Researcher: The target is an NAD(P)+-dependent glycerol-3-phosphate dehydrogenase from Bacteroidota, possibly a single domain of it. The site is a mostly helical surface, and the binder is a 94-residue miniprotein.

Target sequence: MGMEYSSVMKNIYSIAAGICHGLKYGDNFQSVLISNAIQETNRFCNATNPLHRDINESAYLGDLLVTAYSKFSRNRLFGTMIGKGYSVKTAQIEMEMIAEGYYATKCIHEINEKFKVDMPIVNAVYEILYNRASPILKIRELTEKLK

Starting binder: QSLIDELEEDDDEVDEVLRAAASFIDEHRDLFFDEENGGSFSPISFELFVLAVLIILEDYMDEMGMDKAERIEFSKNFIKRFLSILKKWLKANQ

Predicted starting complex, target first:
């Protein structure tokens, strides 16, 4: 069974969206974030797993959407707390549920040590969550780097 | 066939959010769809399409000042309507 990296990476970008929300970035930057997240995901998936699977009609599409929303909500809340100034530790203590993007960020970062794909958003989230980088400074750097 | 075309004209707040999401997706079709392959999603673009829709949903609920109970109810209705429209759209664009 192969892992769908795009599904895992979605959790990371959910945290990124939350951080930007907590820092009060508006809709214009959210659009830039989504566009660049798609580009990062394409670069990573092409480098790590060139075999591509098409989406087939799923009898369980409804369950997929409910699950996606639940994960997104948790990840976004976590990111929002970080953007508002909570430390990672405090945010984790205050939440009652696990934000999967926290672990996904480290996992994808470690895999990418081998492939060295350019993933500015993933790297910014990793530095914020694991290297205590300032969310304010890292997101500002993203606004200058992303198109 | 665009996602906007599958939406009914409606006064419902849920449909307003769905129209906003559909407009964003149509503005960025090259990112989400392979026009050469009948407009179908790639697995990558489907995941990011869902992400985009959910971001727009959360932004709306924040803008409206919804509390936890309101968010749970609104999001449940949204997901049901989104699923219905997505299924219709996928059938129309096979």
């Amino acid at each position: 069974m192969g892992m769908e990296y795009s599904s895992v990476m979605k959790n990371i970008y959910s945290i990124a969206a939350g951080i930007c929300h907590g820092l009060k970035y508006g809709d214009n930057f959210q659009s830039v974030l989504i566009s660049n997240a798609i580009q990062e995901t394409n670069r990573f998936c092409n480098a790590t797993n060139p075999l591509h699977r098409d989406i087939n009609e799923s009898a369980y599409l409804g369950d997929l959407l409910v699950t996606a929303y639940s994960k997104f909500s948790r990840n976004r809340l976590f990111g929002t707390m970080i953007g508002k100034g909570y430390s990672v530790k405090t945010a984790q203590i205050e939440m009652e549920m696990i934000a999967e993007g926290y672990y996904a960020t480290k996992c994808i970062h470690e895999i990418n040590e081998k492939f060295k794909v350019d993933m500015p958003i993933v790297n910014a989230v990793y530095e914020i969550l694991y290297n205590r980088a300032s969310p304010i400074l890292k997101i500002r750097e993203l606004t200058e780097k992303l198109k | 066939q665009s996602l906007i075309d599958e939406l009914e004209e409606d006064d419902d707040e849920v449909d307003e959010v769905l129209r906003a999401a559909a407009s964003f997706i149509d503005e960025h079709r090259d990112l989400f769809f392979d026009e050469e392959n009948g407009g179908s999603f790639s697995p990558i673009s489907f995941e990011l399409f869902v992400l985009a829709v959910l971001i727009i949903l959360e932004d709306y609920m924040d803008e409206m000042g919804m509390d936890k109970a309101e968010r749970i109810e609104f999001s449940k209705n949204f997901i049901k309507r989104f699923l219905s429209i997505l299924k219709k759209w996928l059938k129309a664009n096979q």

Modeller: All structures and binding outcomes here are computed predictions, not measurements.

Researcher: The first variant is F46I/E58G. Binder Phe46 rests on target Ile55 and Leu61, while Glu58 hydrogen-bonds to target Tyr69, lies against Phe72 and pairs with Arg76. Does it bind more tightly or more loosely than the start?

Modeller: More loosely, by prediction. Ile46 adds target Tyr60 and Leu64, but Gly58 hardly reaches Arg76. Losing the glutamate's polar contacts probably hurts, and glycine tends to destabilize helices.

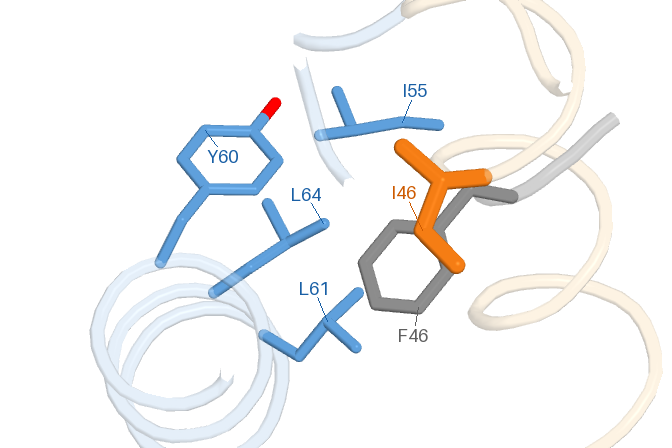
F46I beside target Ile55, Tyr60, Leu61 and Leu64, with the old side chain gray, the new one orange and target residues blue. Each close-up shows one of several predicted models, with close polar atoms joined by dashes; some don't hold up in repeat predictions, and the text doesn't count them.

Researcher: Binder Ile44, in a loop, touches target Ser6, Thr41, Asn42 and Cys45, and Val50 touches target Leu65. Does I44N/V50A do anything to binding?

Modeller: Yes, it is predicted to weaken it. Asn44 keeps only target Cys45, and Ala50 just grazes Leu65. Both give up nonpolar packing, so either could be responsible.

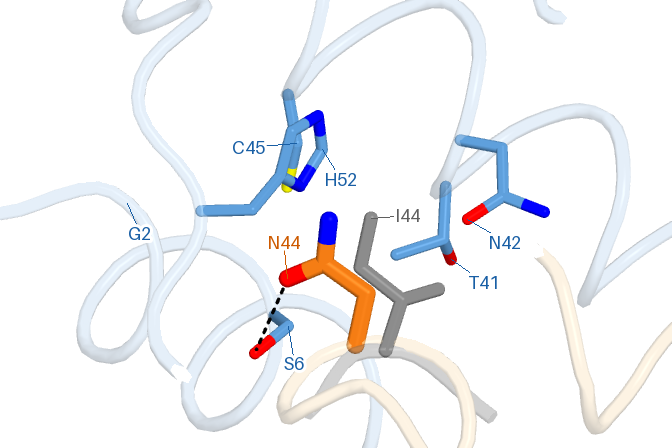
I44N near target Ser6, Thr41, Asn42 and Cys45.

Researcher: Binder Phe24 lies on target Ser31 and Ile34, and Leu57 on target Tyr69. Would F24L/L57N be a step backward?

Modeller: Yes, predicted binding is far worse. No reliable bound arrangement emerges, so I can only infer that losing hydrophobic surface undermines the interface or the binder's fold.

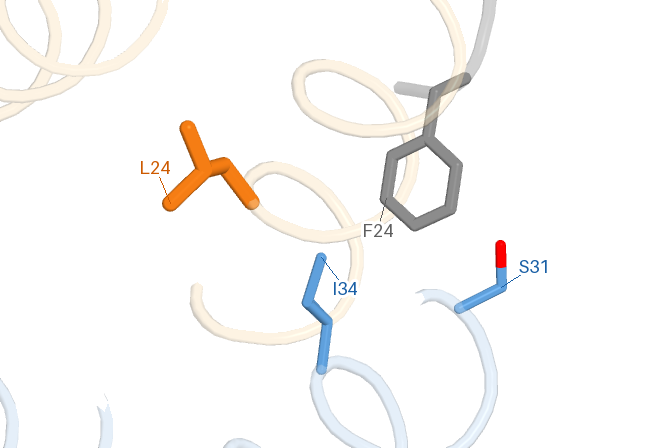
F24L near target Ser31 and Ile34, with the variant overlaid on the earlier design's pose.

Researcher: Binder Leu48 sits against target Ala37, Ile38 and Thr41, and Leu54 against target Ala68, Tyr69 and Phe72. How does L48Q/L54V change affinity?

Modeller: The prediction lowers it. Gln48 loses target Ala37, and Val54 loses Ala68. A polar amide and a shorter side chain probably suit these largely nonpolar patches less well.

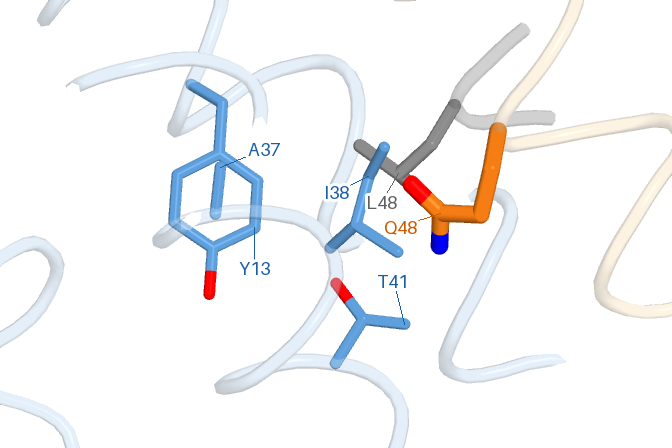
L48Q among target Tyr13, Ala37, Ile38 and Thr41.

Researcher: Binder Asp59 and Asp62 both form salt bridges with target Arg76. Asp59 is also near target Asp27, a like charge, and Asp62 hydrogen-bonds to target His21. Is D59P/D62E tighter or looser?

Modeller: Looser in the model, and the binder shifts. Pro59 touches target Asp27 but cannot pair with Arg76, while Glu62 keeps Arg76 and loses His21. Proline may also distort the binder's second helix. The starting design remains the running best.

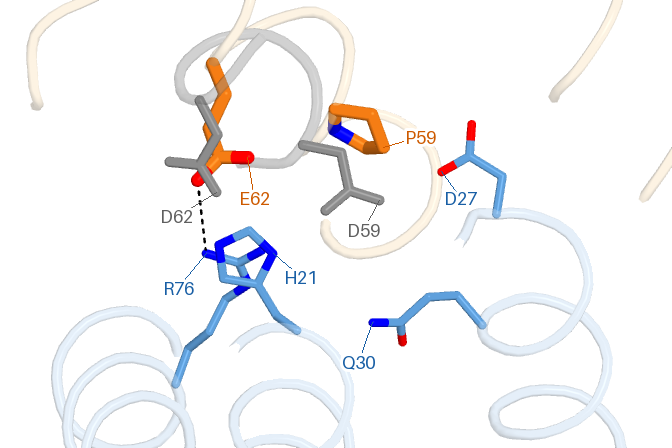
D59P/D62E near target His21, Asp27, Gln30 and Arg76.

Researcher: I44N/L54F changes binder Ile44, on target Ser6, Thr41, Asn42 and Cys45, and Leu54, on target Ala68, Tyr69 and Phe72. Does it affect binding?

Modeller: Yes, it strengthens predicted binding and becomes the running best, so both substitutions carry forward. Asn44 touches target Ser6 and Cys45, and Phe54 keeps the leucine's partners. A ring may fit well beside the target's aromatic residues, though neither substitution is tested alone.

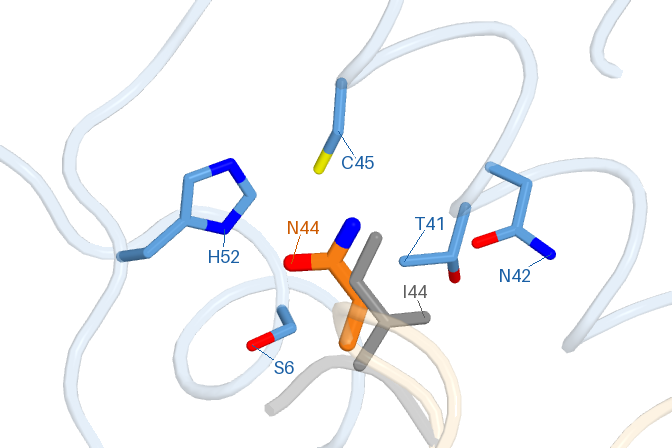
I44N beside target Ser6, Thr41, Asn42 and Cys45.

Researcher: In the binder's third helix, Ser75 touches target Tyr69, and Leu83 covers target Leu61, Gly62 and Leu65. Would S75V/L83S be a setback?

Modeller: Yes, a large predicted one, with no dependable placement on the target. Serine probably cannot cover that hydrophobic patch as leucine does, although Val75 may contribute.

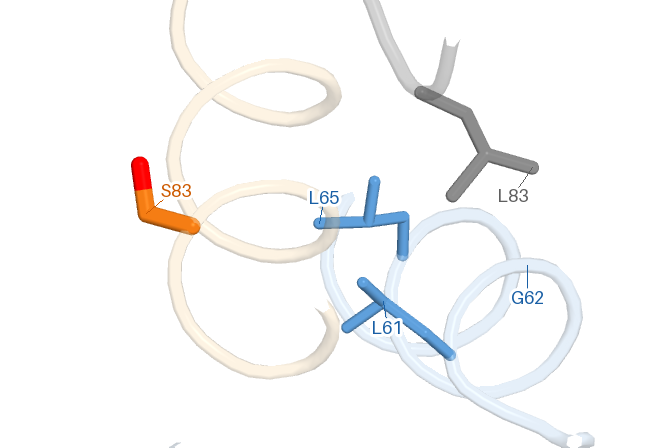
L83S near target Leu61, Gly62 and Leu65, with the variant overlaid on the earlier design's pose.

Researcher: Binder Leu48 now contacts target Tyr13, Ala37, Ile38 and Thr41, while Ile56 only brushes target Gln30. What does L48I/I56L do to affinity?

Modeller: Predicted affinity falls sharply, and the model cannot place the binder confidently. Both substitutions preserve size and hydrophobicity, which suggests shape matters. Isoleucine branches closer to the backbone and may fit position 48 poorly.

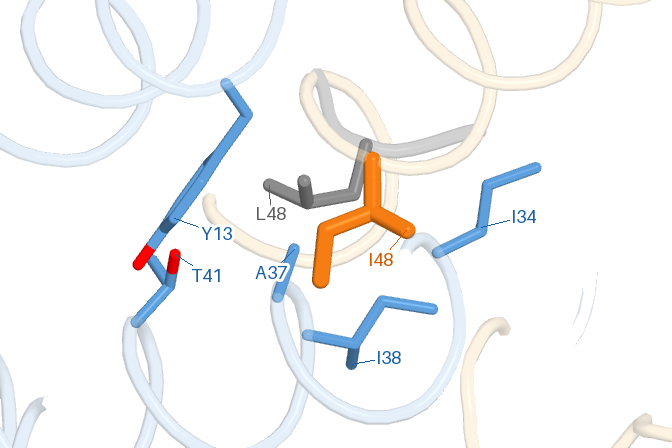
L48I near target Tyr13, Ala37, Ile38 and Thr41, with the variant overlaid on the earlier design's pose.

Researcher: Binder Ile55 meets target Ala17, Gln30, Ile34 and Phe72, and Met61 grazes target Tyr69. Relative to the running best, is I55M/M61Q tighter or looser?

Modeller: Tighter, as predicted, and it becomes the running best with both substitutions retained. Each keeps the same partners, so its contacts do not explain the gain. Flexible methionine may settle better into the pocket, and binder Leu51 and Phe32 now reach target Ile34, though Phe24 loses it.

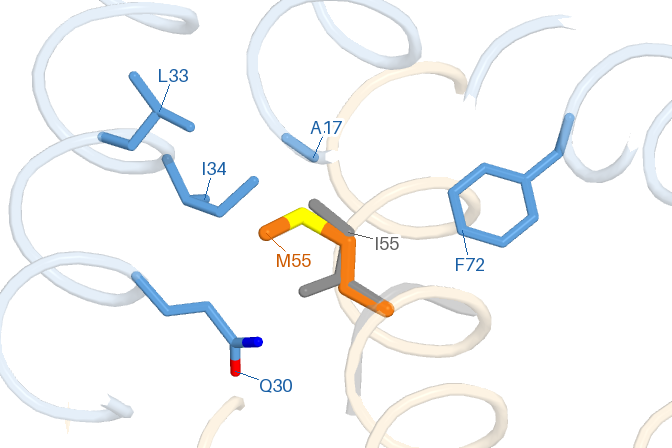
I55M among target Ala17, Gln30, Leu33, Ile34 and Phe72.

Researcher: Binder Asn37 has no lasting target contact, and Val50 rests on target Leu65. Does N37R/V50A do anything?

Modeller: Yes, modelled binding weakens. Neither new residue holds a steady contact. V50A also features in an earlier loss, which suggests alanine is too short to cover target Leu65.

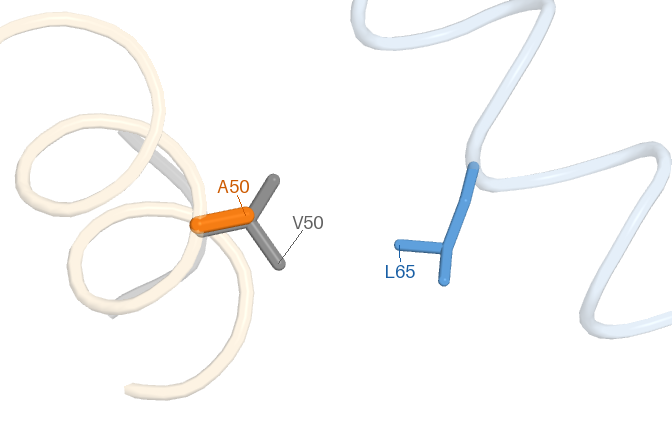
V50A beside target Leu65.

Researcher: P43K/V50A pairs that substitution at binder Val50, on target Leu65, with one at Pro43, which only skims target Asn42. Is that a step backward?

Modeller: Yes, predicted binding worsens greatly. Lys43 makes only glancing contact with target Ser6 and Ile55, and Ala50 with Leu65. Removing proline may loosen the binder's loop, compounding the lost packing.

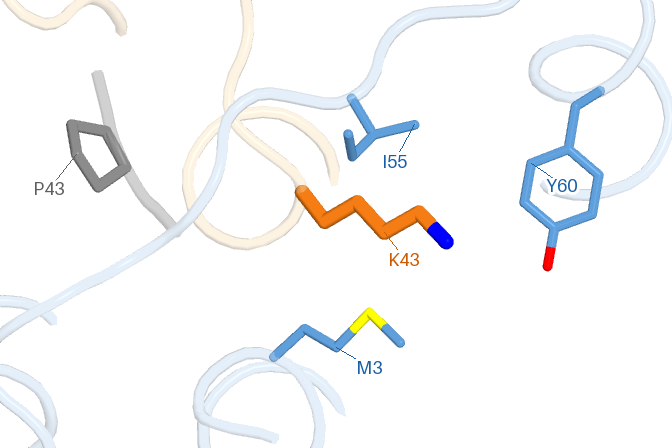
P43K near target Met3, Ile55 and Tyr60, with the old binder overlaid on the new pose.

Researcher: Binder Asn44 now touches target Thr41 and Cys45 and hydrogen-bonds to Asn42. Phe54 lies on target Ala68, Tyr69 and Phe72. How does N44Y/F54L change affinity?

Modeller: It probably leaves it about the same in the model, so the running best stays. Tyr44 touches target Cys45 and Pro50, and Leu54 keeps the ring's partners. Phenylalanine therefore seems dispensable here, though the two substitutions could offset each other.

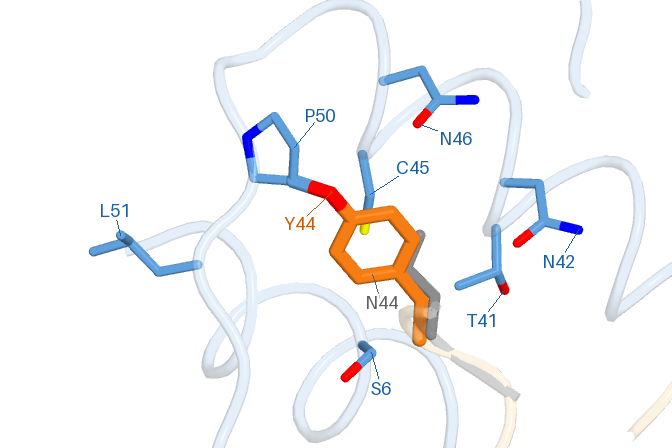
N44Y near target Thr41, Asn42, Cys45 and Pro50.

Researcher: N44L/F82M replaces binder Asn44, by target Thr41, Asn42 and Cys45, and Phe82, on target Leu65. Tighter or looser?

Modeller: Much looser, by prediction. Leu44 touches target Thr41 and Asn42 without the hydrogen bond, and Met82 still reaches Leu65. Since the tyrosine variant manages without that bond, I suspect the lost ring at binder position 82, but the contacts do not settle it.

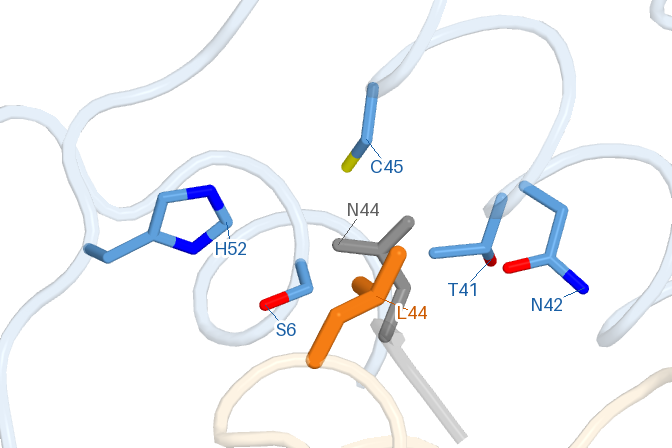
N44L near target Thr41, Asn42 and Cys45.

Researcher: Binder Glu47 lies along target Ser6 and Ser7 and pairs with Lys10 and Arg53, close to the like-charged Glu4. Asp59, near target Asp27, bonds to Gln30 and pairs with Arg76. Does E47D/D59N affect binding at all?

Modeller: Not really, it is predicted to be neutral and is not kept. Asp47 loses target Arg53 but retains Lys10 and hydrogen-bonds to Ser6 and the Ser7 backbone. Asn59 hydrogen-bonds to target Gln30 and Arg76. Those bonds, with less repulsion from Asp27, may compensate for the lost salt bridges.

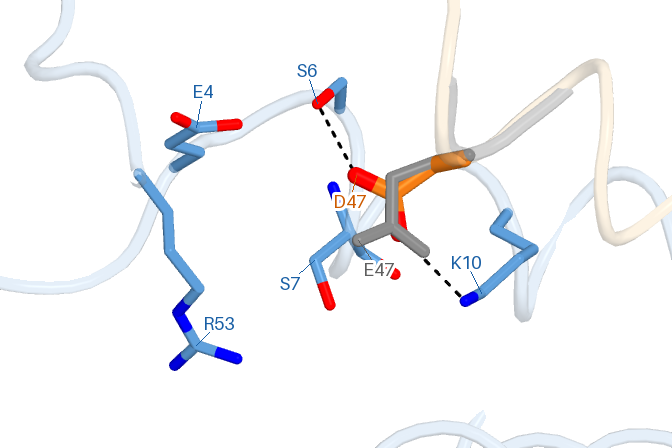
E47D among target Glu4, Ser6, Ser7, Lys10 and Arg53.

Researcher: Binder Phe32 covers target Ile34 and Ile38, and Leu51 nestles among target Lys10, Tyr13, Ser14, Ile34 and Phe72. Would F32V/L51I set the design back?

Modeller: Yes, predicted binding is far weaker. Val32 has no stable target contact, and Ile51 keeps only Lys10 and Phe72. Both probably lack the reach to fill these spaces.

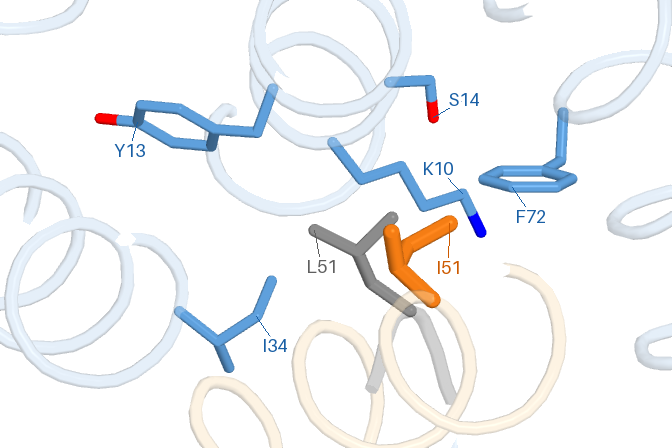
L51I among target Lys10, Tyr13, Ser14, Ile34 and Phe72.

Researcher: Binder Phe24 now rests on target Ser31, and Phe46 on target Ile55. How does F24K/F46M change affinity?

Modeller: It lowers predicted affinity greatly. Lys24 scarcely meets target Asp27 and Ser31, while Met46 keeps Ile55. These modest contact changes explain little. Both variants replacing Phe24 fare very poorly, so its ring may support the binder's fold.

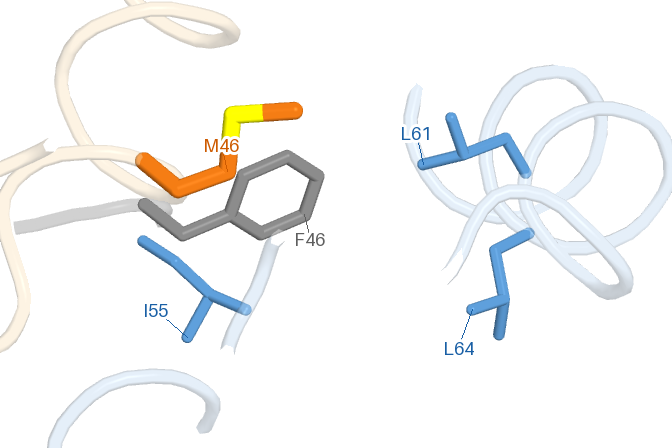
F46M near target Ile55, Leu61 and Leu64.

Researcher: E47N/F54S changes binder Glu47, paired with target Lys10 and Arg53, and Phe54, on target Ala68, Tyr69 and Phe72. Is it tighter or looser than the running best?

Modeller: Far looser in the prediction. Asn47 hydrogen-bonds to target Glu4 and Ser6 but forms no salt bridge, and Ser54 loses Ala68. Lost charge and lost hydrophobic bulk are both plausible causes.

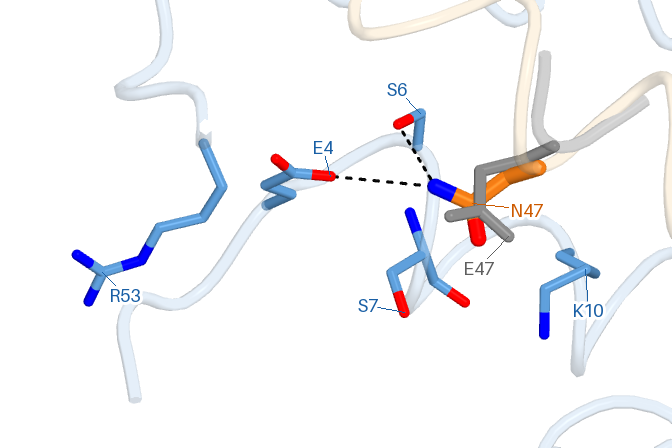
E47N among target Glu4, Ser6, Ser7, Lys10 and Arg53.

Researcher: Which design is best overall?

Modeller: The one carrying I44N/L54F/I55M/M61Q. It is predicted to bind far better than the start, with a confidently modelled interface.

Final binder: QSLIDELEEDDDEVDEVLRAAASFIDEHRDLFFDEENGGSFSPNSFELFVLAVFMILEDYQDEMGMDKAERIEFSKNFIKRFLSILKKWLKANQ

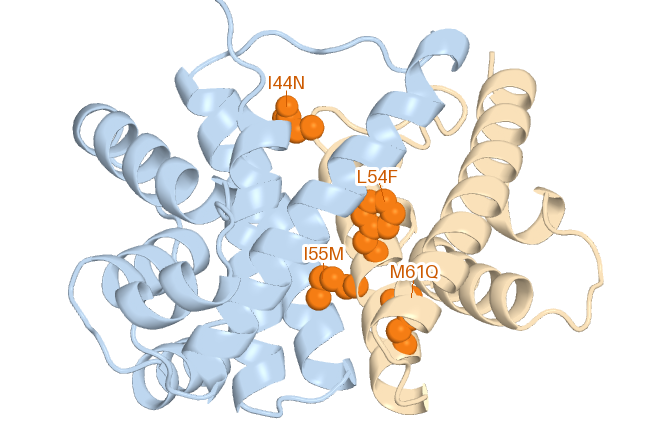
The whole final complex, with the target pale blue, the binder pale orange and side chains that differ from the start as orange spheres.

Researcher: What does this target want from a binder?

Modeller: Every variant changes a pair of residues, so single-position lessons are inferences. The predictions favor a hydrophobic face on the binder's second helix: Leu48 on target Ala37 and Ile38, Val50 on Leu65, and Leu51 and Met55 against Ile34 and Phe72. Binder position 54 suits phenylalanine or leucine beside target Ala68, Tyr69 and Phe72. Around that face, they favor keeping binder Phe24, Phe32, Phe46, Phe82 and Leu83.

At the edges, they favor an acid at binder position 47 for target Lys10, and binder Glu58 and Asp62 for target Arg76. Binder position 44 appears to accept asparagine or tyrosine, and position 59 aspartate or asparagine. They disfavor small or polar replacements on the hydrophobic face, isoleucine in place of Leu48 or Leu51, and glycine or proline in the second helix.